# Side-chain swaps in a minibinder against RNA pyrophosphohydrolase

The target is RNA pyrophosphohydrolase from Sulfuracidifex, possibly just one domain of it.

Target sequence: MNDYRRTCLAIVRKKGEFLMFLKKKGLGEGYYNFPGGKVEKGEKPCECAVRELKEETCLNGEELEKVGEITYRLDDGEISQMSIYEIKKYNGELCESDEGRPLWVKEIPLDKMWEDDKVWIPMVMSGKKVKCEFLFSSDWKQYHGGECKEASF

Starting binder: SVRSLLESALREVEAGNFEEAERLLMQAYRVLKFYRIFGDISEEEAEEYGAYVLRRLREREAEAAQ

Predicted structure:
Amino acid sequence: MNDYRRTCLAIVRKKGEFLMFLKKKGLGEGYYNFPGGKVEKGEKPCECAVRELKEETCLNGEELEKVGEITYRLDDGEISQMSIYEIKKYNGELCESDEGRPLWVKEIPLDKMWEDDKVWIPMVMSGKKVKCEFLFSSDWKQYHGGECKEASF
Amino acid sequence: SVRSLLESALREVEAGNFEEAERLLMQAYRVLKFYRIFGDISEEEAEEYGAYVLRRLREREAEAAQ
Repeated sequence: MNDYRRTCLAIVRKKGEFLMFLKKKGLGEGYYNFPGGKVEKGEKPCECAVRELKEETCLNGEELEKVGEITYRLDDGEISQMSIYEIKKYNGELCESDEGRPLWVKEIPLDKMWEDDKVWIPMVMSGKKVKCEFLFSSDWKQYHGGECKEASF
Repeated sequence: SVRSLLESALREVEAGNFEEAERLLMQAYRVLKFYRIFGDISEEEAEEYGAYVLRRLREREAEAAQ
């Protein structure tokens, strides 16, 4: 794995709701994400999910289950790989910052998210584990499609 | 790159193509947050430029609605 970009997402469920992060200002204002970000040097993807969850929501993730792996392929040959974890146990209380607001949603707002999210999110929310491949132009301007398959980890 | 996406978004704002501008802003945010930590623009510069492009978009949308 020479120069793959690796990223992480954290999914938290509570009483039929899902934890999301609403960006409040600047680039991305008004859009929803799951907690997540870039895997740092020397960090495992699962550690990334815990760190990003804490940074964005103040929750301390304690027990994780891998539920997804997405490969993003660019038409110039670059690859990025996202690992998706469900946080089975956590502690702490949600916190809000100037950057964004964590909140519990009953329905994931797919119309305020990216096109490839519309493919994998419903599968994971229904309880499936997935491996997906999505294709983009090298400048990320164009989505060229992709697919998800049910998987085990 | 994030810079290229933001520059393209600004061009779309100035051309009055507001849906495309917003789509490109979404992509820039996504790439900055998840896919490119380093490049031709720092995170702080991307946030500042992105905020500027978003303000221009909102201003142009308001002008067009009058």

All structures and binding effects here are computed rather than measured, so they may be mistaken.

## Design 1: L32Y, Y35H, R36G, F38Y

Binder L32 rests against target L27, and Y35 against target T7, Y72, S80 and W140. In the following loop, R36 grazes target K38 and F38 has no regular partner.

Together the swaps are predicted to strengthen binding, and they become the baseline. Y32 keeps leucine's contacts, while H35 leaves T7 and hydrogen-bonds to target S80. That polar pairing may help, though no swap is tested alone.

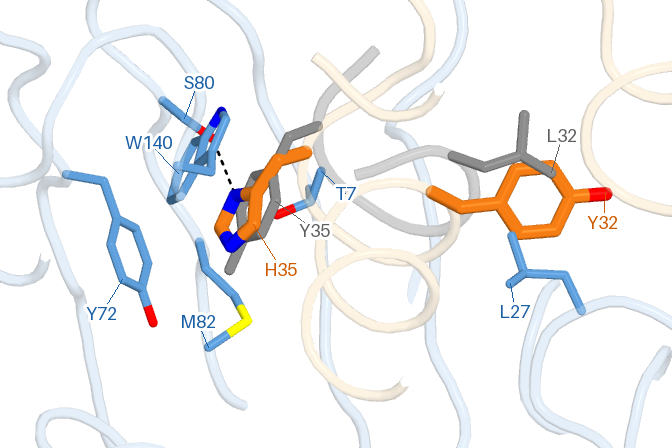
Y35H and L32Y near target L27, S80 and W140, with old side chains gray, new ones orange and target residues blue. Dashes in these pictures mark polar contacts in a single prediction; the description keeps to bonds found in a majority of the models.

## Design 2: S1M, Y29M, F34Y, I37A

Binder S1 makes a backbone hydrogen bond with target D139, Y29 covers target K23, L27, G28 and Y31, and F34 lies by target L9, N33, G36 and M82. I37 has no lasting contact.

This set is predicted to be beneficial and is carried forward. M1 reaches target W140, M29 retains L27 and G28, and A37 meets target R5. Y34 adds a hydrogen bond to the backbone of target F34, plausibly anchoring a ring that already fits.

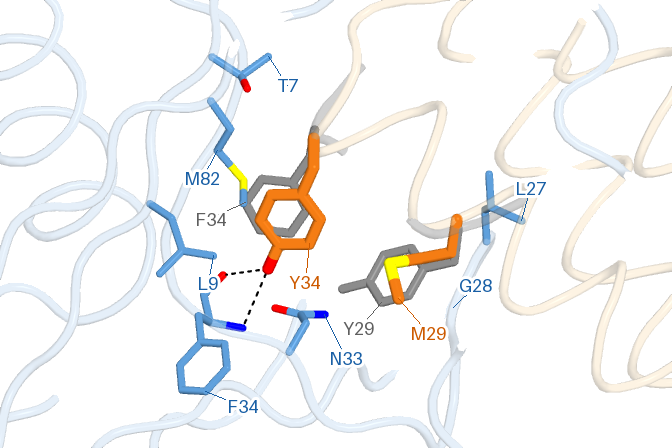
F34Y and Y29M beside target L9, L27, F34 and M82.

## Design 3: Q27I, G36D, A51P, L54A

Binder Q27 lies against target W114 and W140, hydrogen-bonding to the latter's backbone. G36 bonds through its backbone to target R5, while A51 and L54 touch target G26 and E29, respectively.

Binding is predicted to weaken sharply, and no reliable bound arrangement emerges. Isoleucine cannot replace glutamine's side-chain hydrogen bonding, and proline may disrupt the third helix.

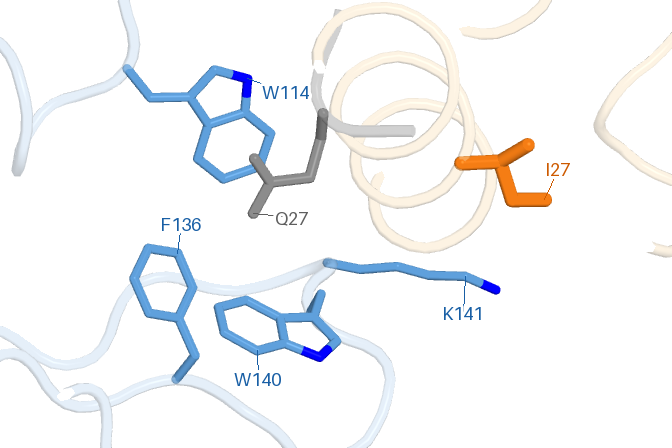
Q27I laid onto the earlier design's pose, near target W114 and W140.

## Design 4: A37L

Binder A37, in the loop, touches target R5.

Leucine is predicted to improve binding and joins the baseline. It has no steady target contact itself, but binder Y32 and K33 gain backbone hydrogen bonds to target K38 as other bonds nearby are lost. Any benefit is probably indirect, perhaps through loop shape.

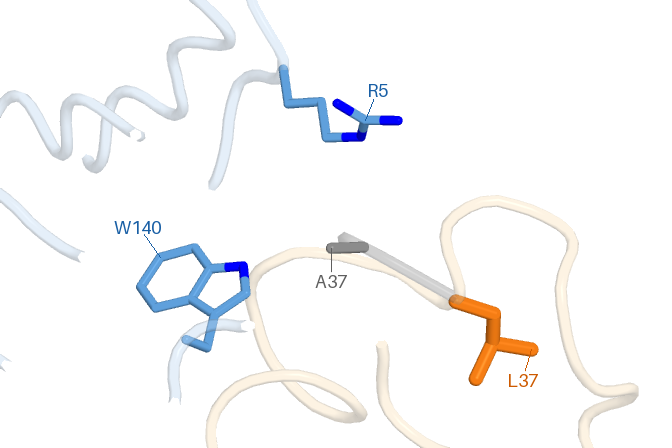
A37L with target R5 and W140.

## Design 5: L5E

Binder L5, in the first helix, nestles against target W140 and K141.

Glutamate is predicted to be strongly deleterious, leaving the binder's placement uncertain. Despite the neighboring lysine, this spot probably needs nonpolar contact with the tryptophan and the lysine's hydrocarbon stem.

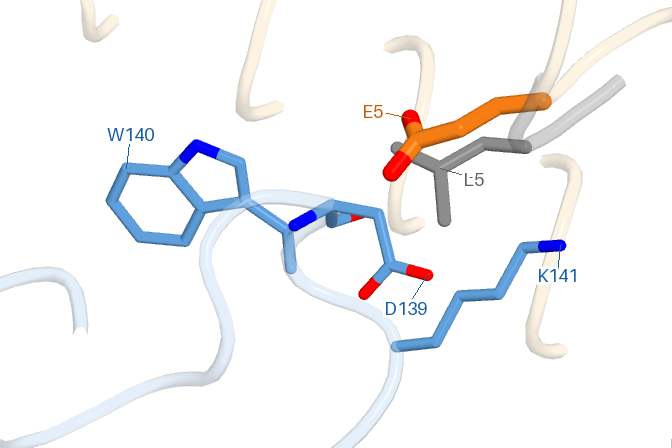
L5E near target D139, W140 and K141.

## Design 6: L5Y

The same leucine, beside target W140 and K141, becomes aromatic.

The swap is predicted to impair binding severely. Y5 keeps both partners, adds target D139 and hydrogen-bonds to W140's backbone. However, binder S4, E22 and R23 lose polar links to target K141, K112 and W114, respectively, suggesting that the ring displaces its neighbors.

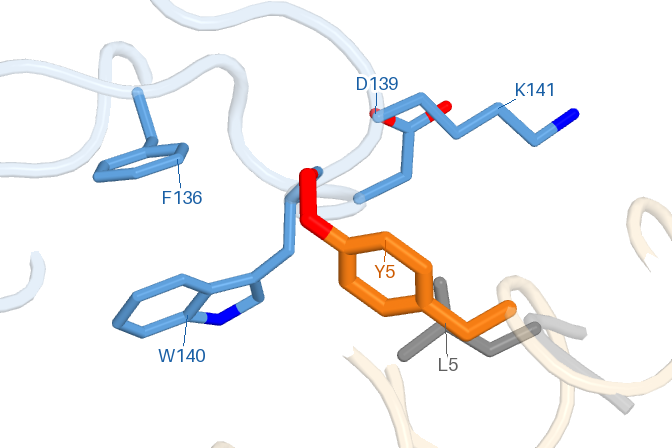
L5Y among target F136, D139, W140 and K141.

## Design 7: A28L

Binder A28, in the second helix, contacts target L27.

Predicted binding weakens greatly. L28 still meets L27, but binder M1 and L5 lose target W140. Leucine's branched shape may shift how the first helix sits.

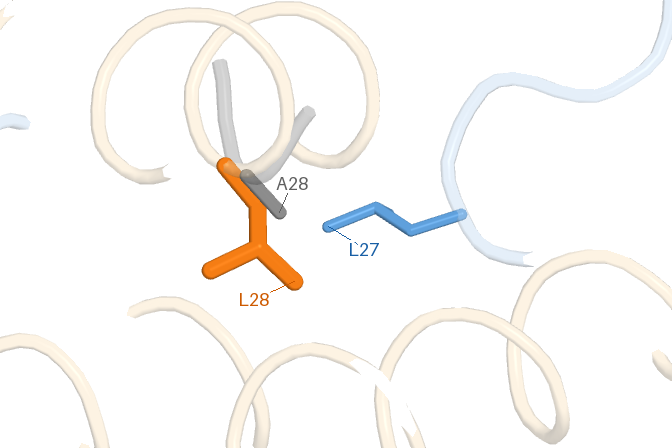
A28L beside target L27.

## Design 8: M1S, Y34F, H35M, Y38L

Binder M1 touches target S138 and W140. Y34, H35 and Y38 hydrogen-bond to target F34's backbone, S80 and W140, respectively.

The combination is predicted to weaken binding. F34 and M35 keep much of the packing and form backbone bonds, but S1 and L38 only skim the target. Losing the polar side-chain bonds is a plausible cause.

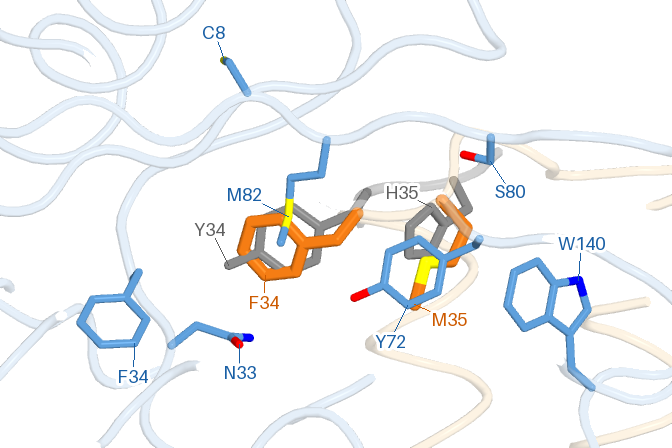
Y34F and H35M near target F34, Y72, S80 and W140.

## Design 9: A28F

Binder A28, against target L27, now takes a ring.

The predicted effect is roughly neutral, so alanine stays. F28 keeps the L27 contact, and binder L5 holds on to target W140, although M1 does not. Bulk alone therefore cannot explain leucine's result here.

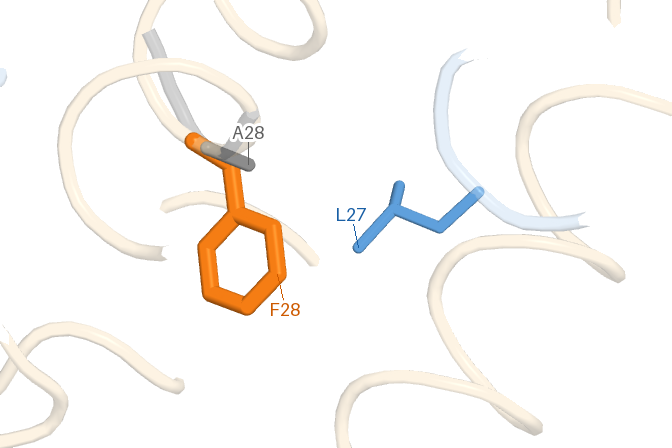
A28F beside target L27.

## Design 10: L5A, S8T, L25F, Y34W

Binder L5 contacts target W140 and K141, S8 hydrogen-bonds to K141, and L25 brushes target L27. Y34 sits against target L9, G36 and M82.

These swaps are predicted to be highly deleterious, with no dependable model of the complex. Alanine may be too small to replace leucine, and tryptophan too large for tyrosine's site.

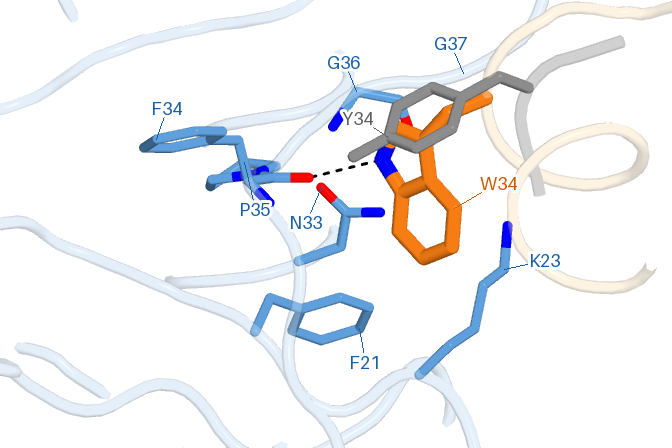
Y34W near target N33, F34, P35 and G36.

## Design 11: M1D, V2I, Q27F, R58S

Binder M1 and Q27 share target W140, V2 grazes target L27, and R58 forms a salt bridge with target E29.

The prediction is for much weaker binding. F27 contacts target W114, F136 and W140 but lacks glutamine's hydrogen bond. D1 leaves W140 and S58 gives up the salt bridge, losses that the added aromatic contact apparently cannot offset.

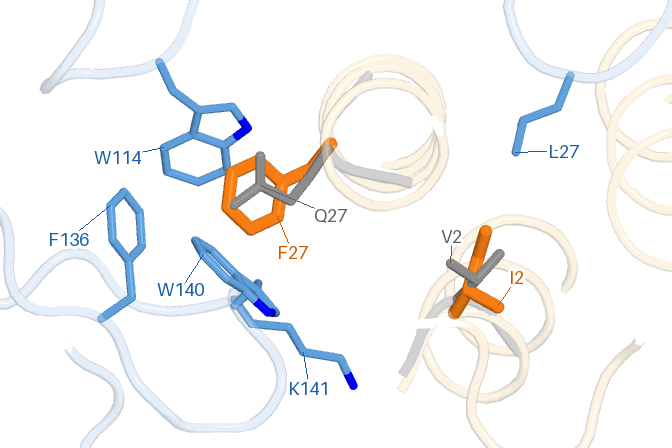
Q27F and V2I with target L27, W114, F136 and W140.

## Design 12: V2I, L6Y, K33R, Y34D

Binder V2 and L6 lightly touch target L27. K33 hydrogen-bonds to target G36's backbone and salt-bridges to target E56, while Y34 lies against target L9 and M82.

The set is predicted to impair binding heavily, and the binder finds no convincing position. Aspartate would put a charge against nonpolar residues, and arginine may not fit lysine's site.

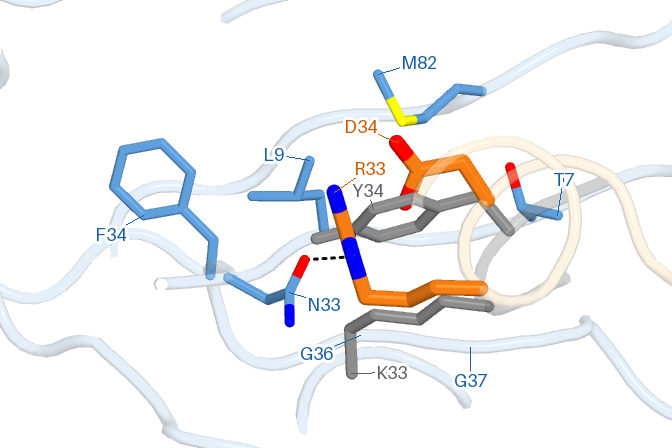
K33R and Y34D near target L9, N33, G36 and M82.

## Design 13: L5F, R23L, L25I, Y34F

Binder L5 meets target W140 and K141, R23 leans on target W114, L25 skims target L27, and Y34 bonds to target F34's backbone.

A large predicted loss of binding follows. F5 keeps its partners, but L23 disengages, F34 lacks the hydroxyl, and binder Q27 loses target W140. Weakened contact with both tryptophans may be responsible.

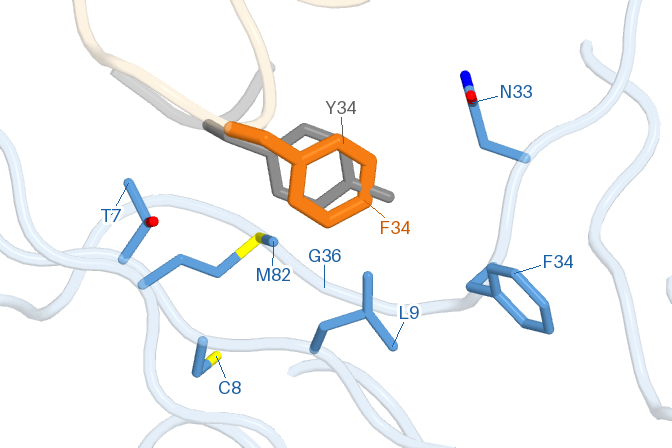
Y34F among target T7, L9, F34 and M82.

## Design 14: K33F

Binder K33 runs along target N33 and G36, bonds to G36's backbone and pairs with target E56.

This single swap is predicted to weaken binding drastically. F33 only grazes target G37 and K38. The site likely wants a flexible, positively charged chain that can satisfy both a carboxylate and a backbone carbonyl.

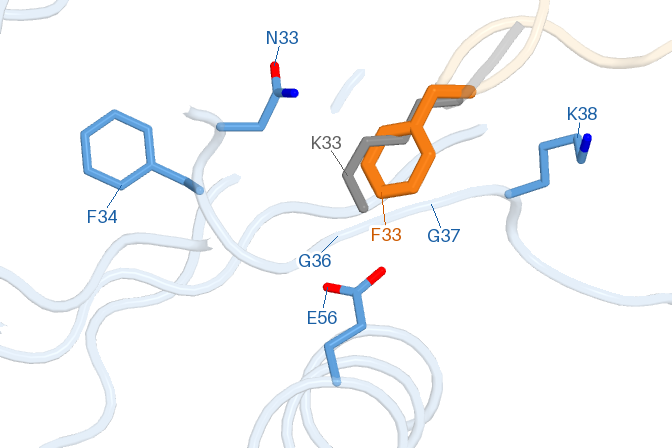
K33F near target N33, G36, K38 and E56.

## Design 15: M26Y, Q27R, M29Y, Y38L

Binder M26 contacts target Y31 and K112, and M29 target L27, G28 and Y31. Q27 and Y38 both hydrogen-bond to target W140.

The changes are predicted to be markedly deleterious. Both new tyrosines touch more of the target, but R27 and L38 abandon W140, and binder R30 loses its salt bridge to target D116. Those losses probably outweigh the extra packing.

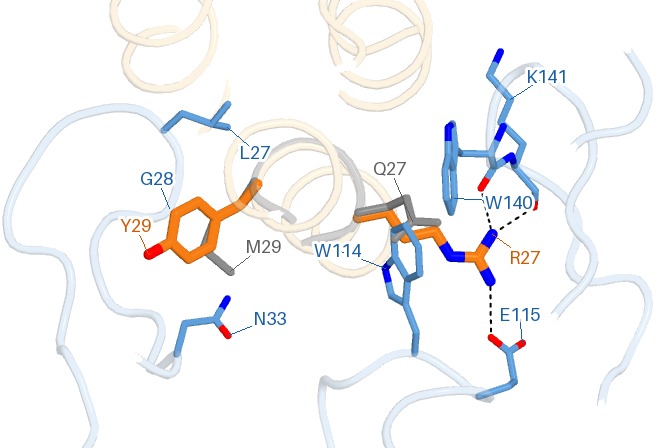
M29Y and Q27R near target L27, N33, W114 and W140.

## Design 16: A28R, K33R, Y38E, A46V

Binder A28 and, more faintly, A46 touch target L27. K33 pairs with target E56, and Y38 contacts target R5 and W140.

Predicted binding is far poorer, with no trustworthy docking. Arginine may suit neither the nonpolar L27 contact nor lysine's site, though the swaps cannot be separated.

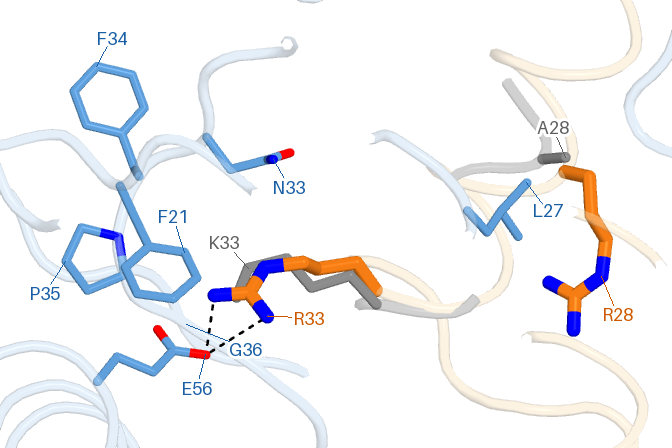
K33R and A28R near target L27, N33, G36 and E56.

## What this target wants from a binder

Design 4 is the best overall, with a confidently modelled interface and much stronger predicted binding than the start. It carries S1M, Y29M, L32Y, F34Y, Y35H, R36G, I37L and F38Y.

Final binder: MVRSLLESALREVEAGNFEEAERLLMQAMRVYKYHGLYGDISEEEAEEYGAYVLRRLREREAEAAQ

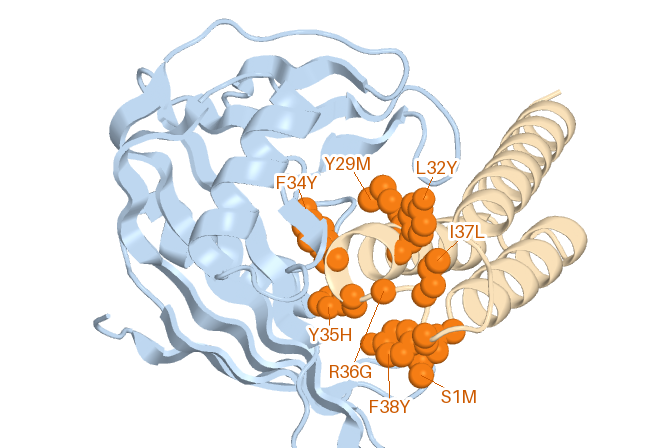
The final complex, with the target pale blue, the binder pale orange and side chains that differ from the start as orange spheres.

The predictions favor a second helix that mixes packing with well-placed polar groups. Single swaps give the clearest support to lysine at binder position 33, facing target E56, and leucine at 5, against target W140 and K141. Leucine also beats alanine at loop position 37, while at 28 alanine or phenylalanine suits target L27.

Grouped swaps more tentatively favor hydrogen-bonding side chains at binder Q27, Y34, H35 and Y38, plus methionine at 1 beside target W140. Binder R30, E47 and R58 supply salt bridges to target D116/D117, K23 and E29, respectively, although none is tested alone.

The predictions argue against glutamate or tyrosine at binder position 5, leucine at 28 and phenylalanine at 33. More broadly, they discourage trading an existing hydrogen bond or salt bridge for extra bulk.